Walking through a minibinder for a Streptomyces GAF domain-containing protein, one mutant at a time

The target is a GAF domain-containing protein from Streptomyces.

Target sequence: MPTFNPASGLHDTPEDPDLARRKELLPHLGLADGPVPQFDALARSLATAASELVGHQHLGTMVNIIQDDQHFVGLCLPAPTGGASQADTPATTSMRRMPLSEGWCVHTLHRRRALPLDDVHAMPRWSGNGAISRLRVQSYLGVPLIHRSTGVALGTICAISTVQNTWGRAGVELIKKFGEQGLDLIDHIAAEHQQTQRHVPEHPTPAGIPAPAADQRHAIGTNY

Starting binder, the first incumbent: MIRVELNEEQYAEELEKRKKQLKELIEKGGSPEEILQAKADIQEMEFDLSVGDDGAPFVIYIPA

Computed backbone of the complex, before any changes:
Amino acid sequence: MPTFNPASGLHDTPEDPDLARRKELLPHLGLADGPVPQFDALARSLATAASELVGHQHLGTMVNIIQDDQHFVGLCLPAPTGGASQADTPATTSMRRMPLSEGWCVHTLHRRRALPLDDVHAMPRWSGNGAISRLRVQSYLGVPLIHRSTGVALGTICAISTVQNTWGRAGVELIKKFGEQGLDLIDHIAAEHQQTQRHVPEHPTPAGIPAPAADQRHAIGTNY
Amino acid sequence: MIRVELNEEQYAEELEKRKKQLKELIEKGGSPEEILQAKADIQEMEFDLSVGDDGAPFVIYIPA
């Protein structure tokens, strides 16, 4: 199990053995780009279900794709802004990115198991985290998104709260259910992406070619 | 470090082994940092057992 740094009191960001494979895989799944409305809708559904479970609405929920930083491709802000994943603004766009040194999703990813933290201060590994002071997080619930056909860890679905919660087995079952829905959505997006690829000729884009290619359909040196 | 996957029974056996190792570390006057790390590892293993089998294997890391 990864440890914390007793000299600094900060958590250690765990190793990410899938990172190179994930970076190669994500474009093929159609997940290389920014937020997708369907992921925001899933985050809202999780926020509703988790709020019913814990009896309050102080929850933020995310679908997180993890590469060199954390990208919240799905986001539902807590009340009073919750329920409105409207058009992104510069402020909300910046809320969709987080360094790998913050939050617990890097641990959820490394564990490849659900992570129910009723109290983020309960153990040293969780309490040395900058998200506590920056976002005032008191509790966390997350599940990894393990890509079904490759076994590559893609990211997480998670909830955070400014109050402590008792997640229990009901919380773990809830987040795992949403993990499966997230993977269903990922599979759907990938299938749509592959159909789009069938109508576009394959071609290499040589390094140094100005974007866009002279042919906007990217047919420079059409494959074979 | 080497990642090792265990079933629940194997994981509980490893936990008891680590508790014995912690007891020995304390008795021989191990450093505060070593003791804190060993306690944290035990706490995490107890946490994982209390959640139970969520369809994923239990994992430990051992030195290469």
């Amino acid at each position: 199990m990864p440890t914390f740094n007793p000299a600094s009191g900060l958590h250690d960001t765990p190793e990410d053995p899938d990172l190179a494979r994930r970076k190669e895989l994500l474009p093929h799944l159609g997940l290389a780009d920014g937020p997708v409305p369907q992921f925001d809708a899933l985050a809202r559904s999780l926020a509703t279900a988790a709020s019913e479970l814990v009896g309050h609405q102080h929850l933020g929920t995310m679908v997180n794709i993890i590469q060199d930083d954390q990208h919240f491709v799905g986001l539902c802000l807590p009340a009073p802004t919750g329920g409105a994943s409207q058009a992104d603004t510069p402020a909300t766009t910046s809320m969709r990115r987080m360094p790998l040194s913050e939050g617990w999703c890097v641990h959820t990813l490394h564990r490849r198991r659900a992570l129910p933290l009723d109290d983020v201060h309960a153990m040293p590994r969780w309490s040395g985290n900058g998200a506590i002071s920056r976002l005032r997080v008191q509790s966390y619930l997350g599940v990894p998104l393990i890509h079904r056909s490759t076994g590559v860890a893609l990211g997480t679905i998670c909830a955070i709260s400014t109050v402590q919660n008792t997640w229990g087995r009901a919380g773990v079952e809830l987040i795992k259910k949403f993990g499966e829905q997230g993977l269903d959505l990922i599979d759907h997006i990938a299938a749509e992406h592959q159909q789009t690829q069938r109508h576009v000729p394959e071609h290499p884009t040589p390094a140094g070619i100005p974007a866009p290619a002279a042919d906007q359909r990217h047919a420079i040196g059409t494959n074979y | 470090m080497i990642r090792v996957e265990l079933n629940e029974e194997q994981y509980a056996e490893e936990l008891e082994k680590r508790k014995k190792q912690l007891k020995e570390l304390i008795e021989k006057g191990g450093s505060p940092e070593e003791i804190l790390q060993a306690k944290a590892d035990i706490q995490e293993m107890e946490f994982d057992l209390s959640v139970g089998d969520d369809g994923a294997p239990f994992v430990i890391y051992i030195p290469a």

Every structure and every outcome described here is computed, not measured in a laboratory.

The first mutant carries two changes, Y11V in the binder's first helix and Q43F in its second. Predicted affinity decreases, so the starting design remains the incumbent. Tyr11 has no steady contact with the target, while Gln43 rests against the target's Met123. In the mutant, neither new side chain has a reliably placed contact. Phenylalanine is greasy enough to suit a methionine neighbor, so the contacts do not explain the result, and the pair cannot be split into separate effects.

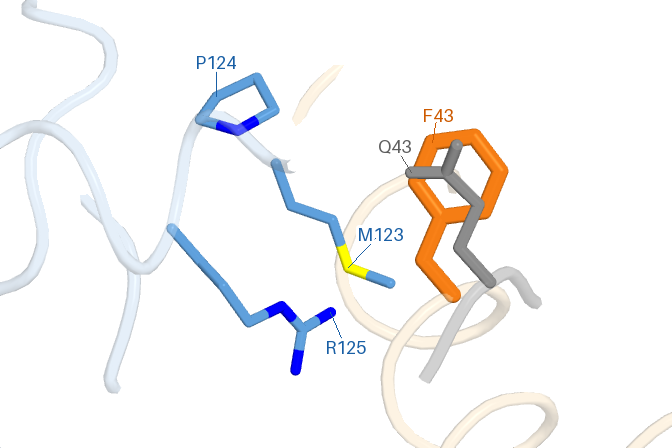
Close-up of Q43F, with the old side chain in gray, the new one in orange, and the target's Met123, Pro124 and Arg125 in blue. The close-ups each come from a single predicted structure, whose polar contacts are dashed; only those that persist from model to model count as bonds in the text.

The next mutant combines D48Q, late in the second helix, with Y61V in the second strand. Its predicted affinity decreases as well, and the incumbent stays. Asp48 forms a salt bridge with the target's Arg111, and Tyr61 packs on the target's Met1 and His110 while also hydrogen-bonding to His110. Neither replacement has a contact that the prediction places with confidence. A likely reason is lost polarity and charge: glutamine has no negative charge to offer an arginine, and valine has no hydroxyl for a hydrogen bond. Which loss matters more is unknown, because the changes come together.

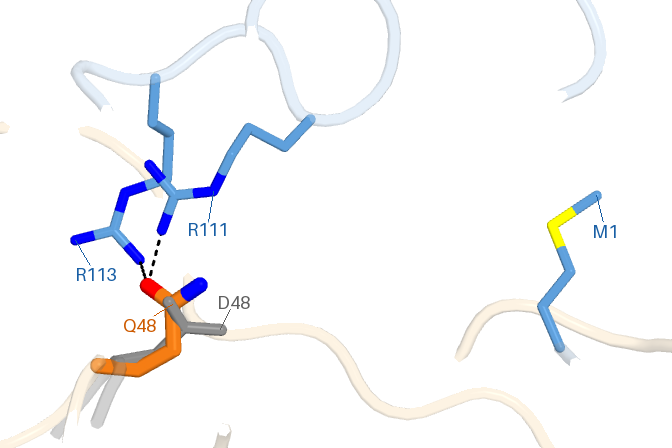
Close-up of D48Q, with the target's Met1, Arg111 and Arg113.

I60V is a single change in the second strand, next door to Tyr61. Predicted affinity is essentially unchanged, and the incumbent is kept. Ile60 has no steady contact with the target, and neither does Val60. The swap trims a greasy side chain only slightly, which probably explains why so little happens. The neighboring Tyr61 does lose its packing on the target's His110, but the prediction attaches no clear cost to that.

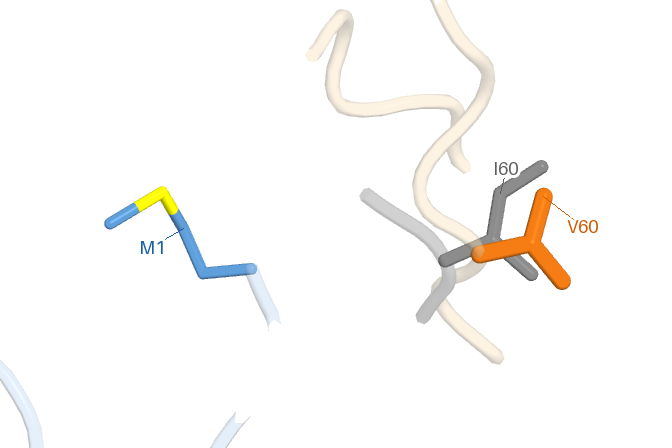
Close-up of I60V, with the target's Met1.

Two changes on the second helix follow together, Q43R and F47L. Predicted affinity holds steady, so neither is carried forward. Arg43 still lies against the target's Met123, as Gln43 does. Phe47 covers the target's Leu115, Pro116 and Met123, whereas Leu47 keeps only Pro116. Elsewhere, the backbones of the binder's Val51 and Pro57 gain hydrogen bonds to the target's Lys176 and Arg113, while Leu36 loses its packing on Phe4 and Tyr61 its packing on Met1. These gains and losses may roughly cancel.

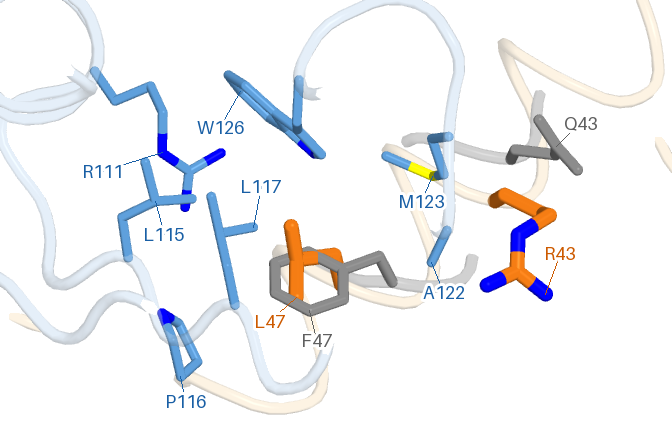
Close-up of Q43R and F47L, with the target's Arg111, Leu115, Pro116, Leu117, Ala122, Met123 and Trp126.

F47L is then tested alone on the same incumbent. Again predicted affinity barely moves, and Phe47 stays. Leucine is smaller than phenylalanine, and here too it touches only the target's Pro116, giving up Leu115 and Met123. Around it, Leu36 picks up contact with the target's Pro124, Glu44 forms a salt bridge with Arg111, and Asp48 packs on Arg113. These new contacts may offset the smaller greasy surface.

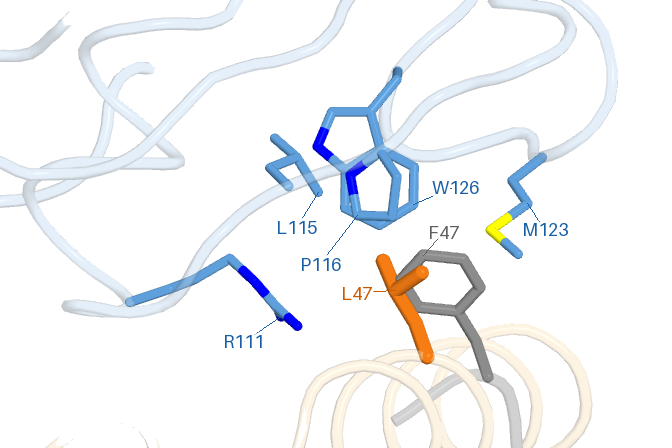
Close-up of F47L, with the target's Arg111, Leu115, Pro116, Met123 and Trp126.

Q37E changes one residue near the middle of the second helix. Predicted affinity increases greatly, and this mutant becomes the incumbent. Gln37 packs on the target's Thr3 and hydrogen-bonds to the backbone of Phe4. Glu37 packs on Pro2, Thr3 and Phe4, hydrogen-bonds to Thr3 through both its side chain and its backbone, and forms a salt bridge with Arg125. The new negative charge facing an arginine is the likeliest single reason. The binder also shifts on the target, and its Arg3 now pairs with the target's Asp18, so the gain need not come from position 37 alone.

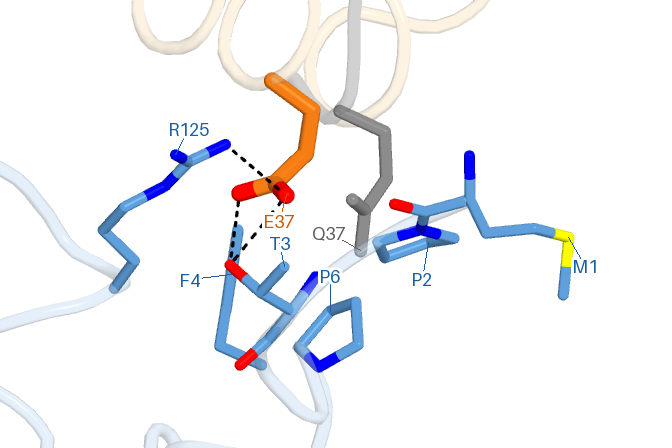
Close-up of Q37E, with the target's Met1, Pro2, Thr3, Phe4, Pro6 and Arg125.

E44D, one helical turn and a half further along, keeps the negative charge but shortens the side chain. Predicted affinity decreases sharply, and the incumbent with Glu37 stands. Glu44 makes salt bridges with the target's Arg111 and Arg125 and packs on Trp126. Asp44 still pairs with Arg125 but loses the other two partners. Reduced reach is a reasonable inference in this setting. Glu37 also loses some of its contacts, including its packing on Phe4.

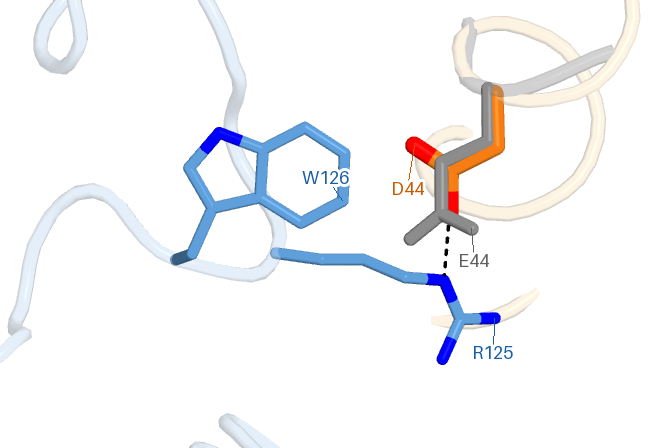
Close-up of E44D, the old binder laid onto the new pose, with the target's Arg125 and Trp126.

Q43L replaces a polar side chain with a greasy one of similar size. Predicted affinity decreases sharply, and Gln43 is retained. The contact at the site itself would not suggest this: Gln43 only grazes the target's Met123, while Leu43 packs on it more firmly. The visible losses lie elsewhere. Arg3 drops its salt bridge with the target's Asp18, the binder's Met1 leaves Glu15, and Glu44 leaves Trp126. Whether the leucine causes these losses is not clear from the contacts.

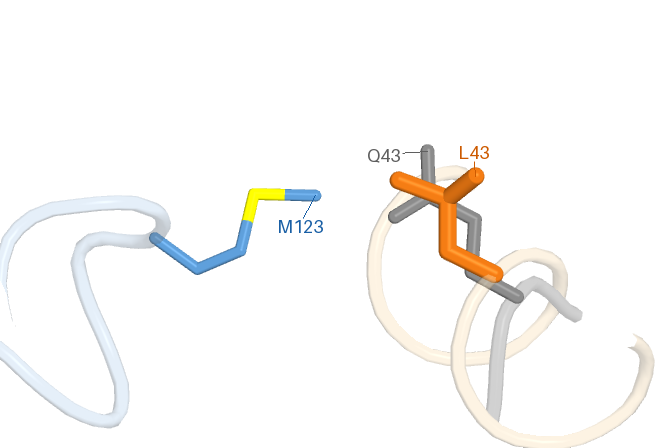
Close-up of Q43L, with the target's Met123.

M1Q at the binder's first residue is paired with A56V in the loop before the second strand. Predicted affinity decreases sharply, and the incumbent does not change. The binder's Met1 packs on the target's Glu15, but Gln1 moves to the target's own Met1. Ala56 lies only loosely near the target's Arg112 and Arg113, and Val56 gains a backbone hydrogen bond to Arg113. That gain makes the size of the drop hard to explain, and the two changes cannot be judged separately.

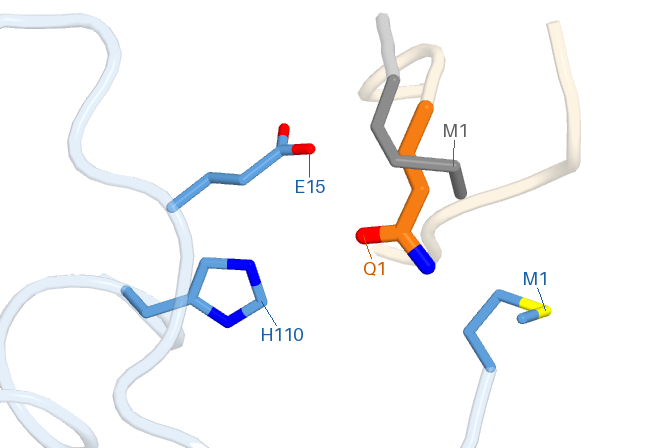
Close-up of M1Q, with the target's Met1, Glu15 and His110.

D48P and F58E come together, one in the second helix and one in the second strand. Predicted affinity decreases sharply, and both are dropped. Asp48 forms salt bridges with the target's Arg111 and Arg113 and a backbone hydrogen bond to Arg113, while Phe58 packs on Arg113. No reliable contact is predicted for either replacement. Proline carries no charge to pair with the arginines, which probably contributes. The share due to F58E is unknown, since glutamate could in principle pair with an arginine.

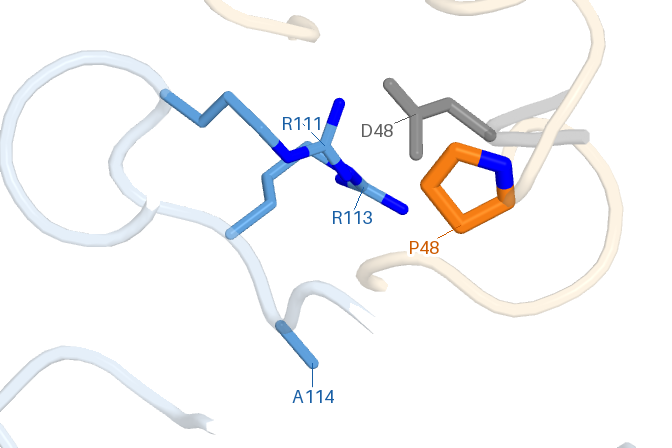
Close-up of D48P, the mutant laid onto the earlier design's pose, with the target's Arg111, Arg113 and Ala114.

L36Y sits beside Glu37 on the second helix, and A56T accompanies it in the loop. Predicted affinity increases, and the double mutant becomes the incumbent. Leu36 makes only slight contact with the target's Pro124. Tyr36 packs on Phe4 and His11 and hydrogen-bonds to His11. Thr56 packs on Arg113 and gains a backbone hydrogen bond to it, where Ala56 is only nearby. An aromatic, polar side chain plausibly suits Phe4 and His11, but the pair shares the credit.

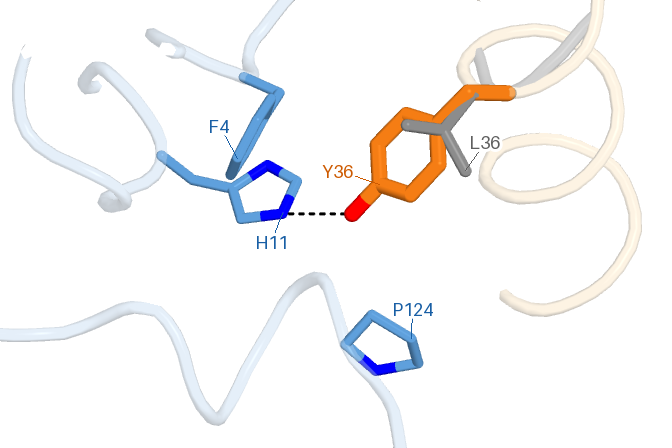
Close-up of L36Y, the old binder laid onto the new pose, with the target's Phe4, His11 and Pro124.

Y36R revisits that position, with Thr56 left in place. Predicted affinity stays about level, and the incumbent keeps Tyr36. The tyrosine's contacts with the target's Phe4 and His11 disappear, and Arg36 only brushes Pro6. Glu37 also loses its salt bridge with Arg125. So much contact vanishing at so little predicted cost is not explained by the contacts, and it cautions against giving Tyr36 the main credit for the previous gain.

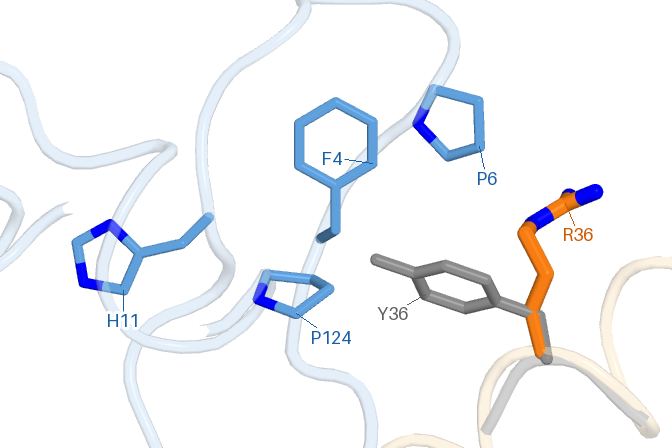
Close-up of Y36R, with the target's Phe4, Pro6, His11 and Pro124.

G52P and D54E alter the loop that follows the second helix. Predicted affinity increases, and this mutant takes over as the incumbent. Gly52 gives up a backbone hydrogen bond to the target's Arg113, but Pro52 packs on Arg169 and Val172. Asp54 pairs with Arg113 and Lys176, whereas Glu54 pairs with Arg169. The unchanged Asp53 now forms a salt bridge with Lys176 and hydrogen-bonds to the backbone of Ala114. Acidic side chains facing several basic residues probably help, though the two changes are not separated.

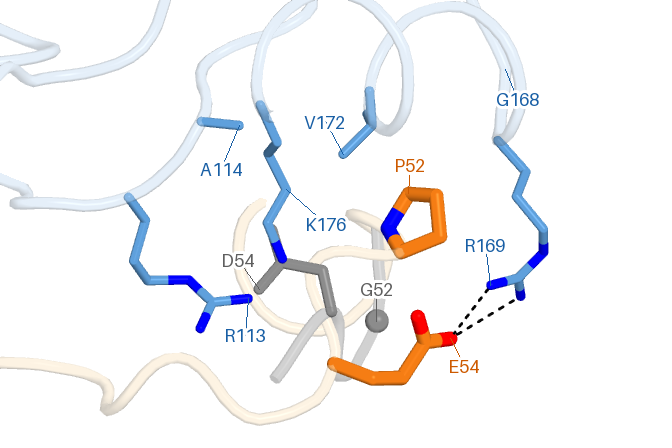
Close-up of G52P and D54E, with the target's Arg113, Ala114, Gly168, Arg169, Val172 and Lys176.

Q43L and E44D now appear together on this newer background. Predicted affinity is nearly the same, and the incumbent stays. Leu43 only skims the target's Met123 and Pro124. Asp44 keeps the salt bridge with Arg125 but loses Trp126, and Glu37 loses its own salt bridge with Arg125. Each change alone was costly in an earlier incumbent, and the contacts do not show why the pair is tolerated here.

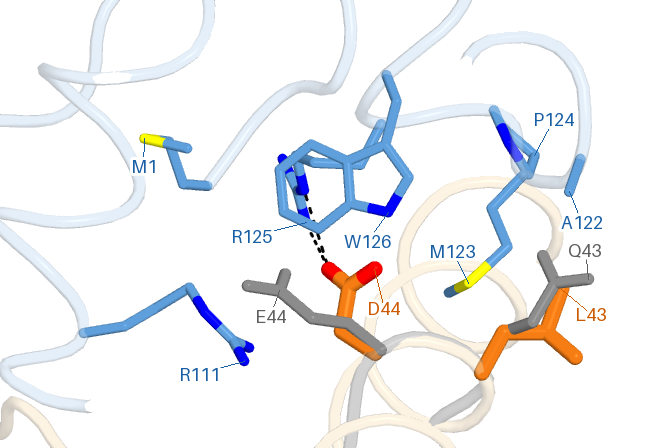
Close-up of Q43L and E44D, with the target's Met1, Arg111, Ala122, Met123, Pro124, Arg125 and Trp126.

F47I changes the large aromatic residue on the second helix. Predicted affinity decreases sharply, and Phe47 remains. It packs on the target's Leu115, Pro116, Leu117 and Met123, while Ile47 reaches only Pro116. Arg3 also loses its salt bridge with Asp18. The smaller greasy surface may contribute, but it cannot be the whole story, because Leu47 made a similarly narrow contact in the starting design without a clear loss.

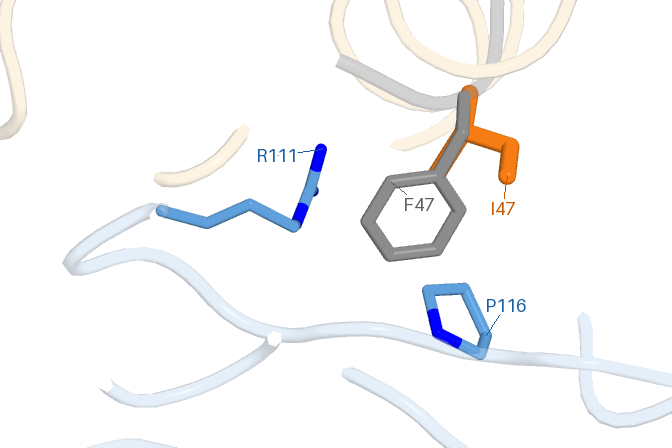
Close-up of F47I, the old binder laid onto the new pose, with the target's Arg111 and Pro116.

The best design overall is therefore the mutant that added G52P and D54E, which also carries Q37E, L36Y and A56T. Its predicted affinity is much higher than that of the starting design.

Final binder: MIRVELNEEQYAEELEKRKKQLKELIEKGGSPEEIYEAKADIQEMEFDLSVPDEGTPFVIYIPA

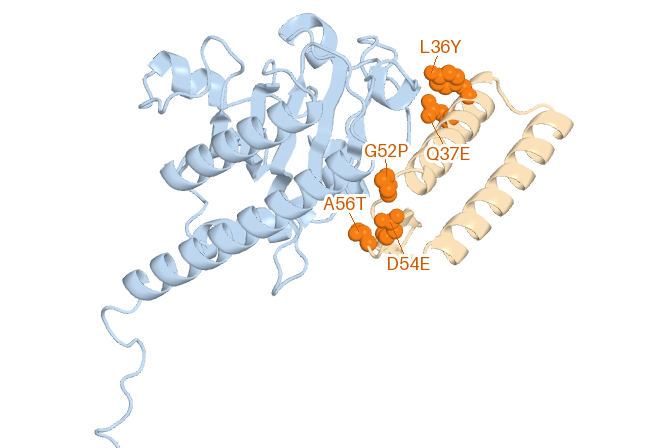
The whole final complex, with the target in pale blue, the binder in pale orange, and the side chains that differ from the start as orange spheres.

What this target seems to want, according to the predictions, is negative charge set around a greasy center. Its surface presents Arg111, Arg113, Arg125, Arg169 and Lys176, and the binder meets them with acids. Glutamate at 37 has the clearest support, as a single change with a large predicted gain. The predictions also favor aspartate at 48, although both replacements there came with a second change. Glutamate at 44 looks better than aspartate when tested alone, but not in the later double mutant. Asp41, which pairs with Arg125, was never varied.

At the center, the predictions favor phenylalanine at 47, over Leu115, Pro116, Leu117 and Met123. Leucine was tolerated early and isoleucine was costly later, so the background may matter as much as the shape. Gln43 is best left alone: leucine there was costly by itself, and no replacement brought a gain.

In the loop, proline at 52, glutamate at 54 and threonine at 56 are favored as parts of successful pairs, with Asp53 holding Lys176. Position 36 accepts tyrosine or arginine about equally. On the second strand, an aromatic residue at 58 against Arg113 and a tyrosine at 61 near His110 look worth keeping, though each was tested only alongside a change at 48.

The predictions advise against removing the acids that face the arginines, shrinking Phe47 without checking the background, and judging a change by its local contact alone. Leu43 touched Met123 more firmly than Gln43 did, and its predicted affinity still fell.